# Side-chain swaps in a minibinder against a PIN family protein

The target was a putative toxin-antitoxin system toxin component, PIN family, from unclassified Anaerolineae.

Target sequence: MGRTNLPTRRSKPKYRQSGGKNNMLIVLDTNVLISGLLNPNGVPGQIVKQVLARVIRLAVDRRILGEYHAVTERPHLKINPLDRQTTLAAIDASSLRTDSQPLDLSPKDVIDPKDLPFAEVAVASHAQFLVTGNRKHFGFMQRFNIPVLSPAEFIEKIQDDKIEG

Starting binder: DKERFLRQLREIKRFLKALAFPPVPGGQLALLALYFLVDRFEDKVEQGEVSTEEVERVLAIFRKILDKIIEQIKRNQ

Predicted complex (target, then binder):
């Protein structure tokens, strides 16, 4: 029988354990993930690091995960293969899997149909933010009360917040 | 043997922390991702959710990934 109680300090919070303020839920545009994998020290890379550090949780569905895997596999992107494989494994293991429904949108609201899974998952999961470099593609998200932030806006926001743990 | 497995997983985590500081070019995301995966798997082992055979297999995978990370760091020096 071990006499040290130091292991009690080694209990690690899981995302679901702490559904509070320090377990932020977002939907992440694929292009932000790509940029993070290409330049881990840039702003998109800081976001990916926060996901890996369990500060941020991603909401996904099968369409989004499939896109993450398919696009990051493209050889012309020159993504580091070890970074890709390990990061995607961590995302697969940690993300909130979301069942969503189509949004009530007119055709003129939708600039790119490939954006729809991200919007649908953001609404269904009650994500705190949708993070994308293509904010103009998501103007319709105002109607669903989901803030849409650029990577730079998002990093600035989480750096300025005094988050209670 | 649960305690032996937990010691081995914790040892990998300590080594990953040492490799991450000071930051070196290349492999930073893989270091963080592997730390996350090892840490999550440690929780499963602690909770008794995995068989001895699964733990041995997963430990071998983690060590192979760690070896690749080390090789990548050496190549970038």
């Amino acid at each position: 029988m071990g006499r040290t109680n130091l292991p009690t300090r080694r209990s690690k919070p899981k995302y679901r354990q702490s559904g509070g303020k320090n377990n932020m839920l977002i939907v992440l545009d694929t292009n932000v993930l790509i940029s993070g994998l290409l330049n881990p020290n840039g702003v998109p890379g800081q976001i990916v690091k926060q996901v890996l550090a369990r500060v941020i949780r991603l909401a996904v569905d099968r369409r989004i995960l499939g896109e993450y895997h398919a696009v990051t596999e493209r050889p012309h992107l020159k993504i580091n293969p070890l970074d890709r494989q390990t990061t995607l494994a961590a995302i697969d293991a940690s993300s909130l899997r979301t069942d969503s429904q189509p949004l009530d949108l007119s055709p003129k609201d939708v600039i790119d149909p490939k954006d729809l899974p991200f919007a649908e998952v953001a609404v269904a999961s009650h994500a705190q933010f949708l993070v994308t470099g293509n904010r103009k593609h998501f103007g319709f998200m105002q109607r669903f009360n989901i803030p849409v932030l650029s990577p730079a806006e998002f990093i600035e926001k989480i750096q300025d917040d005094k988050i209670e743990g | 043997d649960k305690e032996r497995f937990l010691r081995q997983l914790r040892e990998i985590k300590r080594f990953l922390k040492a490799l991450a500081f000071p930051p070196v070019p290349g492999g930073q995301l893989a270091l963080l991702a592997l730390y996350f995966l090892v840490d999550r798997f440690e929780d499963k082992v602690e909770q008794g959710e995995v068989s001895t055979e699964e733990v041995e297999r997963v430990l071998a995978i983690f060590r192979k990934i760690l070896d690749k990370i080390i090789e990548q760091i050496k190549r970038n020096q």

Every structure and binding effect here was a computed prediction, not a measurement.

## Trial 1: L37→I and I69→V

We began with two conservative swaps. Binder L37 rested against target A89, and I69 against target L82. The predicted verdict: a loss.

V69 still reached target L82, but I37 had no steady partner and the binder shifted. Branching near the backbone may have suited its helix poorly. The starting design stayed the parent.

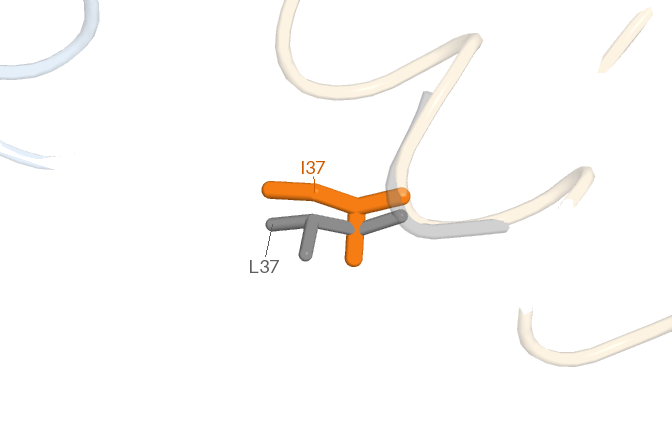
L37→I, with the old binder laid onto the new pose: old side chain gray, new orange, and target residues, elsewhere blue, too distant to draw. Here and below, any dashes link polar atoms that lie close in one sampled model; only those that persist from model to model count as bonds in the text.

## Trial 2: R10→Y and E42→Q

Binder R10 sat near the target's own R10, while E42 formed a salt bridge with target K12. Here was the takeaway: predicted binding held steady.

Neither new residue kept a contact, so perhaps losing a repulsion offset losing an attraction. The parent stayed.

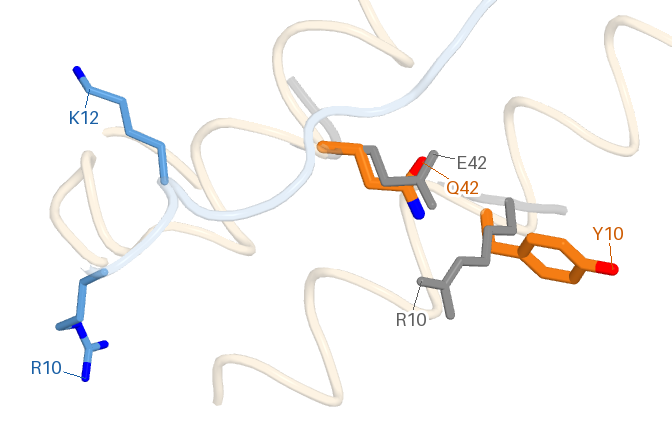
R10→Y and E42→Q, with target R10 and K12.

## Trial 3: A30→R and L32→R

On the binder's second helix, A30 touched target L82 and D83, and L32 lay against target K49 and L52. In our screen, the arginines were predicted to weaken binding severely.

No reliable pose emerged. Long, charged side chains probably did not fit this close-packed face, and both were dropped.

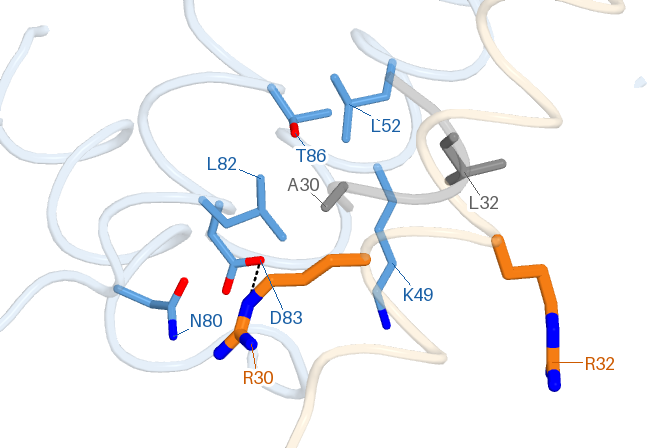
A30→R and L32→R, with target K49, L52, L82 and D83.

## Trial 4: F36→E and K68→Q

Binder F36 covered target R54, A90, A93 and S94, and K68, on the third helix, met target L82. For this variant, predicted affinity rose.

E36 formed a salt bridge with target R54, while Q68 kept the old contact. The charge pair plausibly helped, though the swaps were not separated. This became the parent.

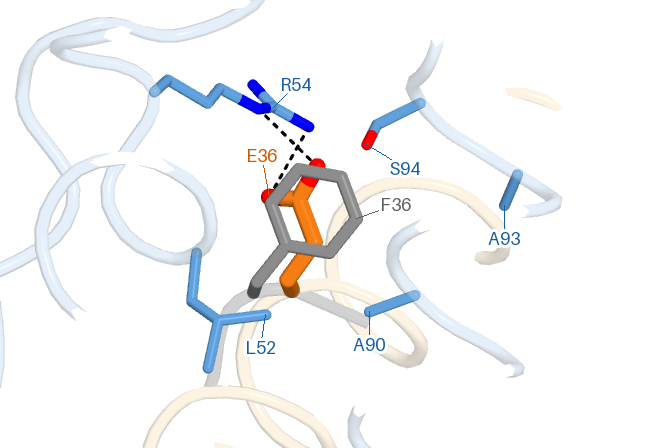
F36→E, with target R54, A90, A93 and S94.

## Trial 5: A20→D and L31→F

Binder A20, on the first helix, touched target T4, and L31 grazed target L6. Following these swaps, modelled affinity decreased.

Both contacts vanished and the binder moved. Aspartate's charge or phenylalanine's bulk may have sat badly beside the target's N-terminal stretch. Neither was kept.

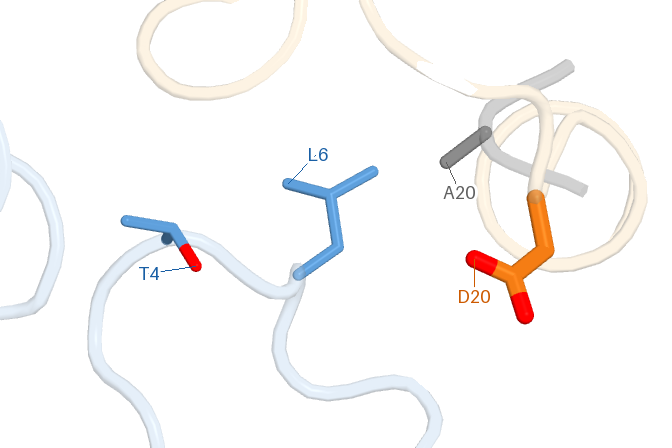
A20→D, with target T4 and L6.

## Trial 6: R40→Q and Q72→S

Binder R40, though near the positive target R54, touched target S94 and hydrogen-bonded to the A93 backbone. Binder Q72 hydrogen-bonded to target N80 and touched L82. The computed verdict: a loss.

In a shifted pose, Q40 leaned on target R54 and S72 held nothing. The shorter side chains probably could not reach the old partners. The parent stood.

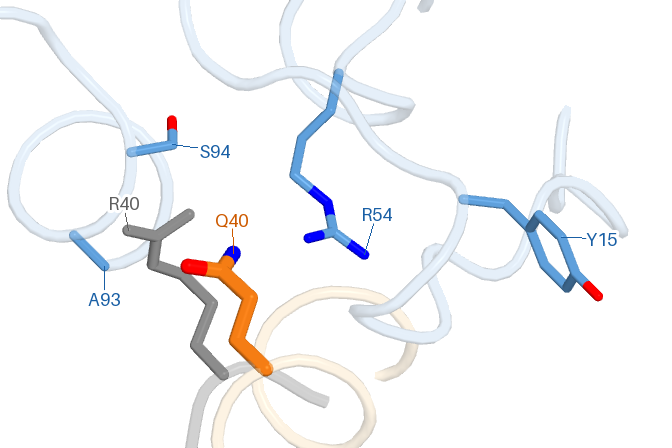
R40→Q, with target R54, A93 and S94.

## Trial 7: G26→L and A33→H

Binder G26, in a loop, brushed target K49, and A33 nestled against target L52 and T86. The takeaway: predicted binding deteriorated sharply.

The binder could not be placed with confidence, perhaps because a ring overfilled alanine's space. Both swaps were discarded.

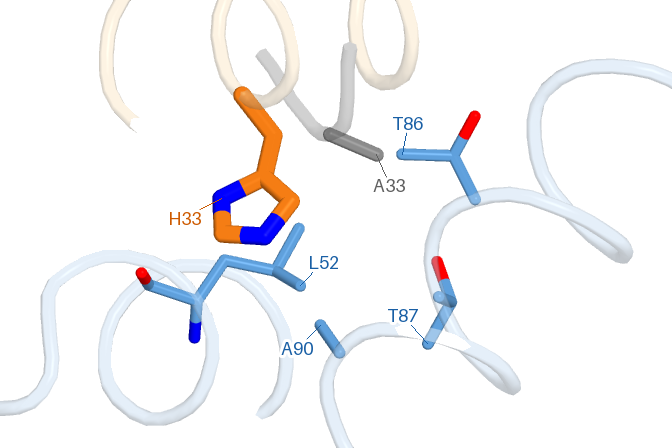
A33→H, with target L52, T86, T87 and A90.

## Trial 8: L32→A and L37→A

Binder L32 contacted target L6, K49 and L52, and binder L37 contacted target A89 and A90. Trimming both was predicted to weaken binding greatly.

There was no dependable pose, and the parent stayed. Alanines likely left too little nonpolar surface to seat the helix.

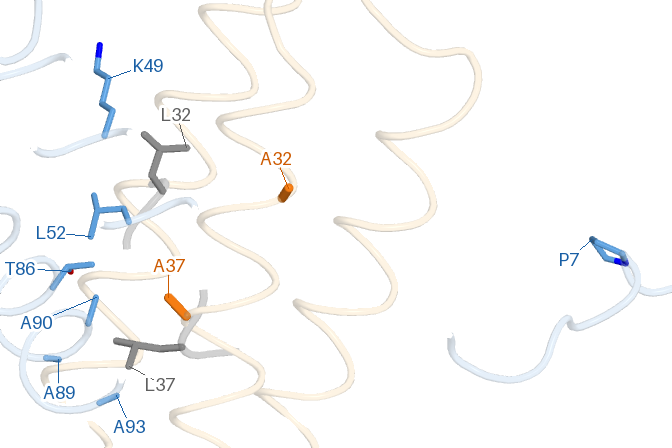
L32→A and L37→A, with target K49, L52, A89 and A90.

## Trial 9: P23→Y and L31→V

Binder loop residue P23 had no lasting contact, and L31 only skimmed target L6. For this variant, expected affinity stayed level.

Y23 brushed target N41 and V31 had no partner, suggesting both were peripheral. Neither was carried forward.

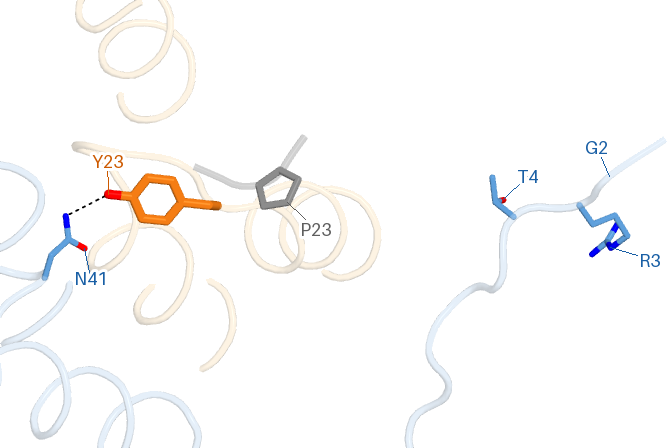
P23→Y, with target G2, R3, T4 and N41.

## Trial 10: A30→R and I69→F

Binder A30 and I69 both met target L82, and A30's backbone hydrogen-bonded to target D83. With both enlarged, computed affinity decreased steeply.

The pose was uncertain, as in the earlier A30→R trial. Crowding around target L82 seemed likely, and the parent remained.

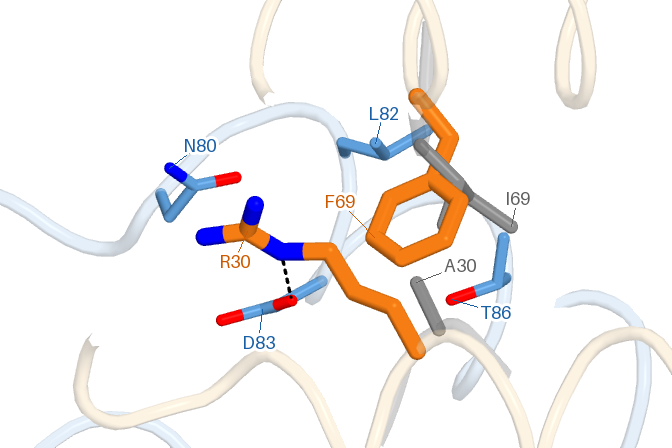
A30→R and I69→F, with target N80, L82, D83 and T86.

## Trial 11: E36→Q and Q68→E

Binder E36 held its salt bridge to target R54, and Q68 touched target L82. The predicted verdict: neutral.

Q36 still lay against target R54 and hydrogen-bonded to target S94 and the L52 backbone, possibly making up for the bridge. E68 kept the old contact. The parent was unchanged.

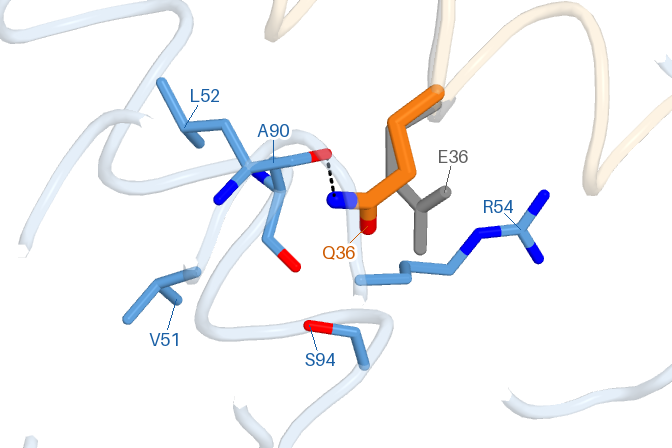
E36→Q, with target L52, R54 and S94.

## Trial 12: L29→Y and E36→P

Binder L29 sat among target L37, P40, V48, K49 and D83, while binder E36 paired with target R54. The takeaway: modelled binding deteriorated badly.

No trustworthy pose remained. Tyrosine may have overfilled the pocket, or proline disrupted the helix. Both were dropped.

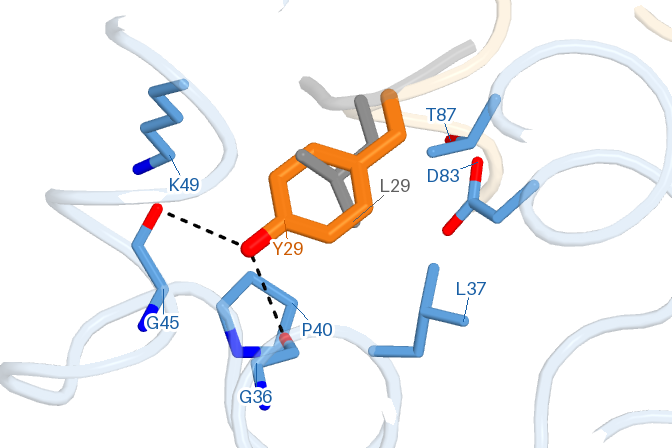
L29→Y, with target L37, P40, K49 and D83.

## Trial 13: K17→V and F21→E

Binder K17, on the first helix, lay against target L6, and loop residue F21 grazed target R3. The pair was predicted to leave binding about unchanged.

V17 only brushed target L6, and E21 target M1 and G2. These edge contacts apparently mattered little, and the parent stayed.

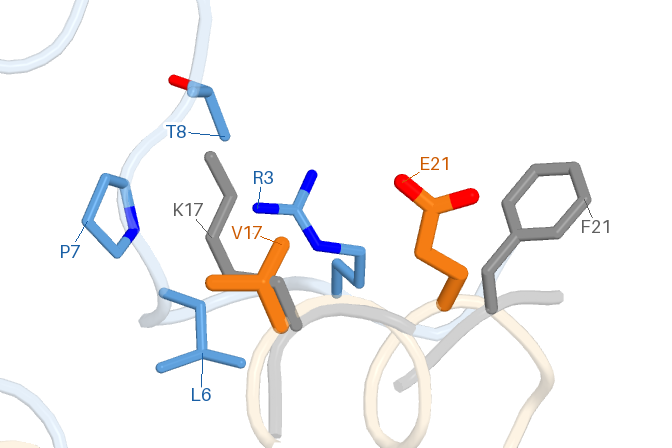
K17→V and F21→E, with target R3, L6, P7 and T8.

## Trial 14: A20→M and R40→K

Binder A20 touched target T4, and R40 engaged target A93 and S94. Following these swaps, predicted affinity was maintained.

The pose shifted and M20 had no steady contact, but K40 still met target S94. Binder E36 gained a hydrogen bond to that serine, perhaps compensating for the one R40 had made. Neither swap was kept.

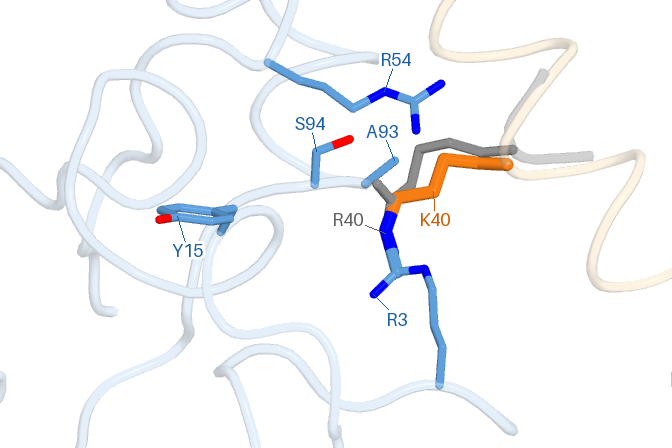
R40→K, with target R54, A93 and S94.

## Trial 15: P25→L and I69→Y

Binder loop residue P25 had no regular partner, while I69 rested on target L82. The computed verdict: a large loss.

The binder found no convincing pose, echoing the trial with I69→F. An aromatic ring may have been too bulky, though losing proline could also have loosened the loop. The parent stood.

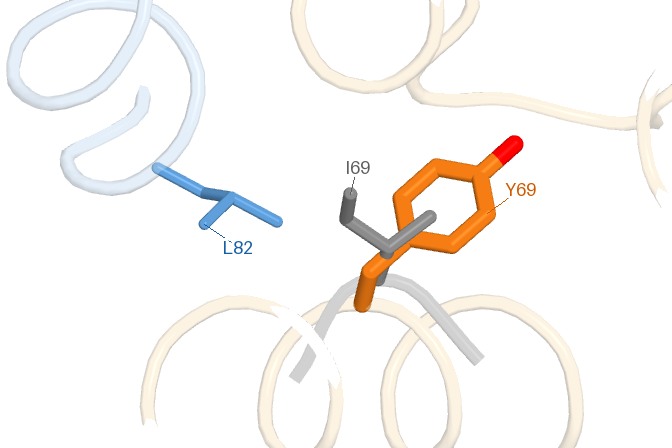
I69→Y, with target L82.

## Trial 16: L37→H and Q68→N

Binder L37 covered target A89 and A90, and Q68 met target L82. The takeaway: predicted binding deteriorated sharply.

H37 lost its contacts and N68 scarcely reached target L82. The binder shifted, and its E36 and D39 lost their salt bridges to target R54. Polar histidine probably suited the alanine patch poorly. Both swaps were discarded.

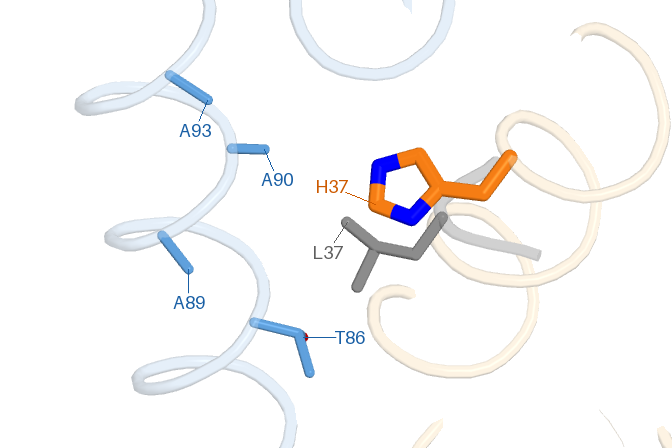
L37→H, with target T86, A89, A90 and A93.

## Trial 17: G26→T and E36→L

Binder G26 grazed target K49, and E36 was bridged to target R54. In our screen, these swaps were predicted to strengthen binding.

T26 made no steady contact, but L36 settled against target L52, R54, A90 and S94, while binder D39 kept its salt bridge. Leucine may have fitted this partly nonpolar patch better than glutamate, though a loop effect remained possible. This became the parent.

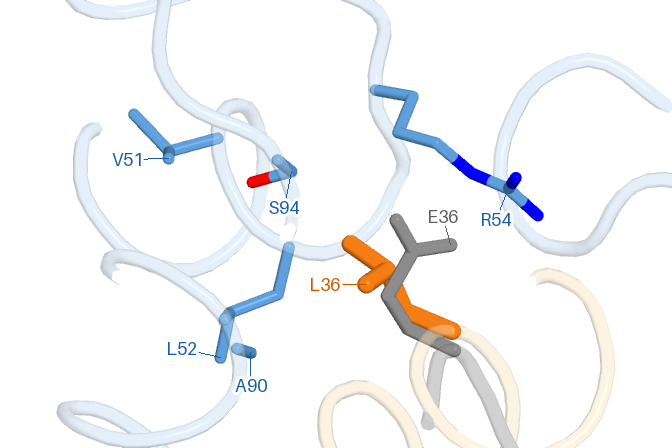
E36→L, with target L52, R54, A90 and S94.

## Trial 18: A30→E and A33→V

Binder A30 lay against target L82, and A33 against target L52 and T86. For this variant, predicted affinity fell steeply.

No credible pose emerged. There may have been little room beyond alanine, and glutamate could also have repelled target D83. Neither was kept.

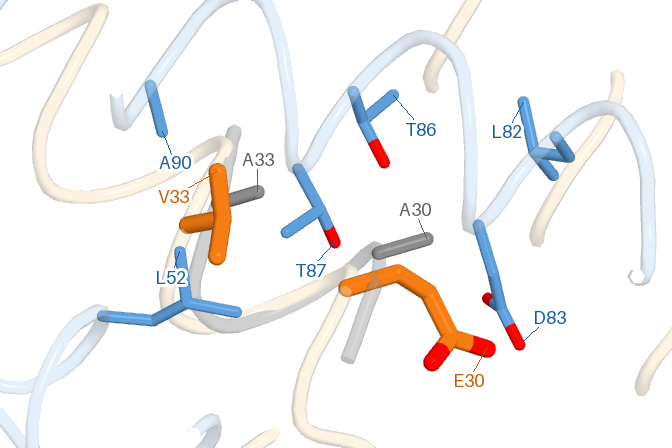
A30→E and A33→V laid onto the parent's pose, with target L52, L82, D83 and T86.

## What the predictions favored

The best design came from trial 17 and differed from the start by G26→T, F36→L and K68→Q. Its interface was confidently modelled, with better predicted binding than the start.

Final binder: DKERFLRQLREIKRFLKALAFPPVPTGQLALLALYLLVDRFEDKVEQGEVSTEEVERVLAIFRKILDQIIEQIKRNQ

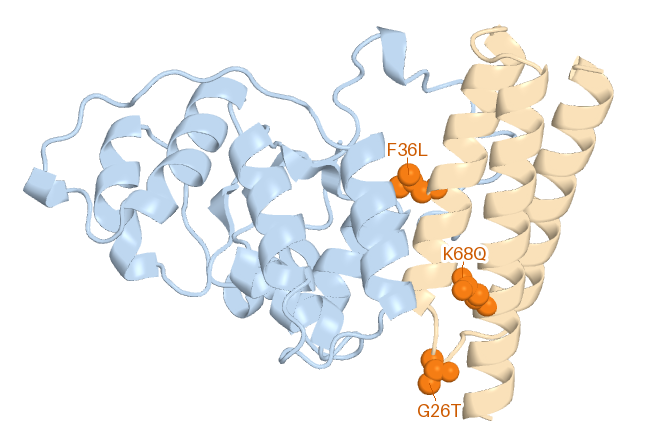
The final complex, target pale blue and binder pale orange, with side chains changed from the start as orange spheres.

Swaps always came in pairs, so each position's preference was an inference. The binder's second helix carried the interface. The predictions favored leucines at 29, in the pocket around target V48; at 32, against target K49 and L52; and at 37, over target A89 and A90. Between them, they favored small alanines at 30 and 33. At 36, designs with glutamate or glutamine fared alike, and the one with leucine did best.

Polar contacts framed that core: binder Q28 with target K49, D39 with target R54, R40 with the target A93 backbone, and Q72 with target N80. Lysine was tolerated at 40. Beside target L82, the predictions favored isoleucine at 69 and glutamine or glutamate at 68.

They argued against enlarging binder positions 30 or 33, replacing the leucines at 29, 32 or 37, putting proline at 36, or placing an aromatic ring at 69.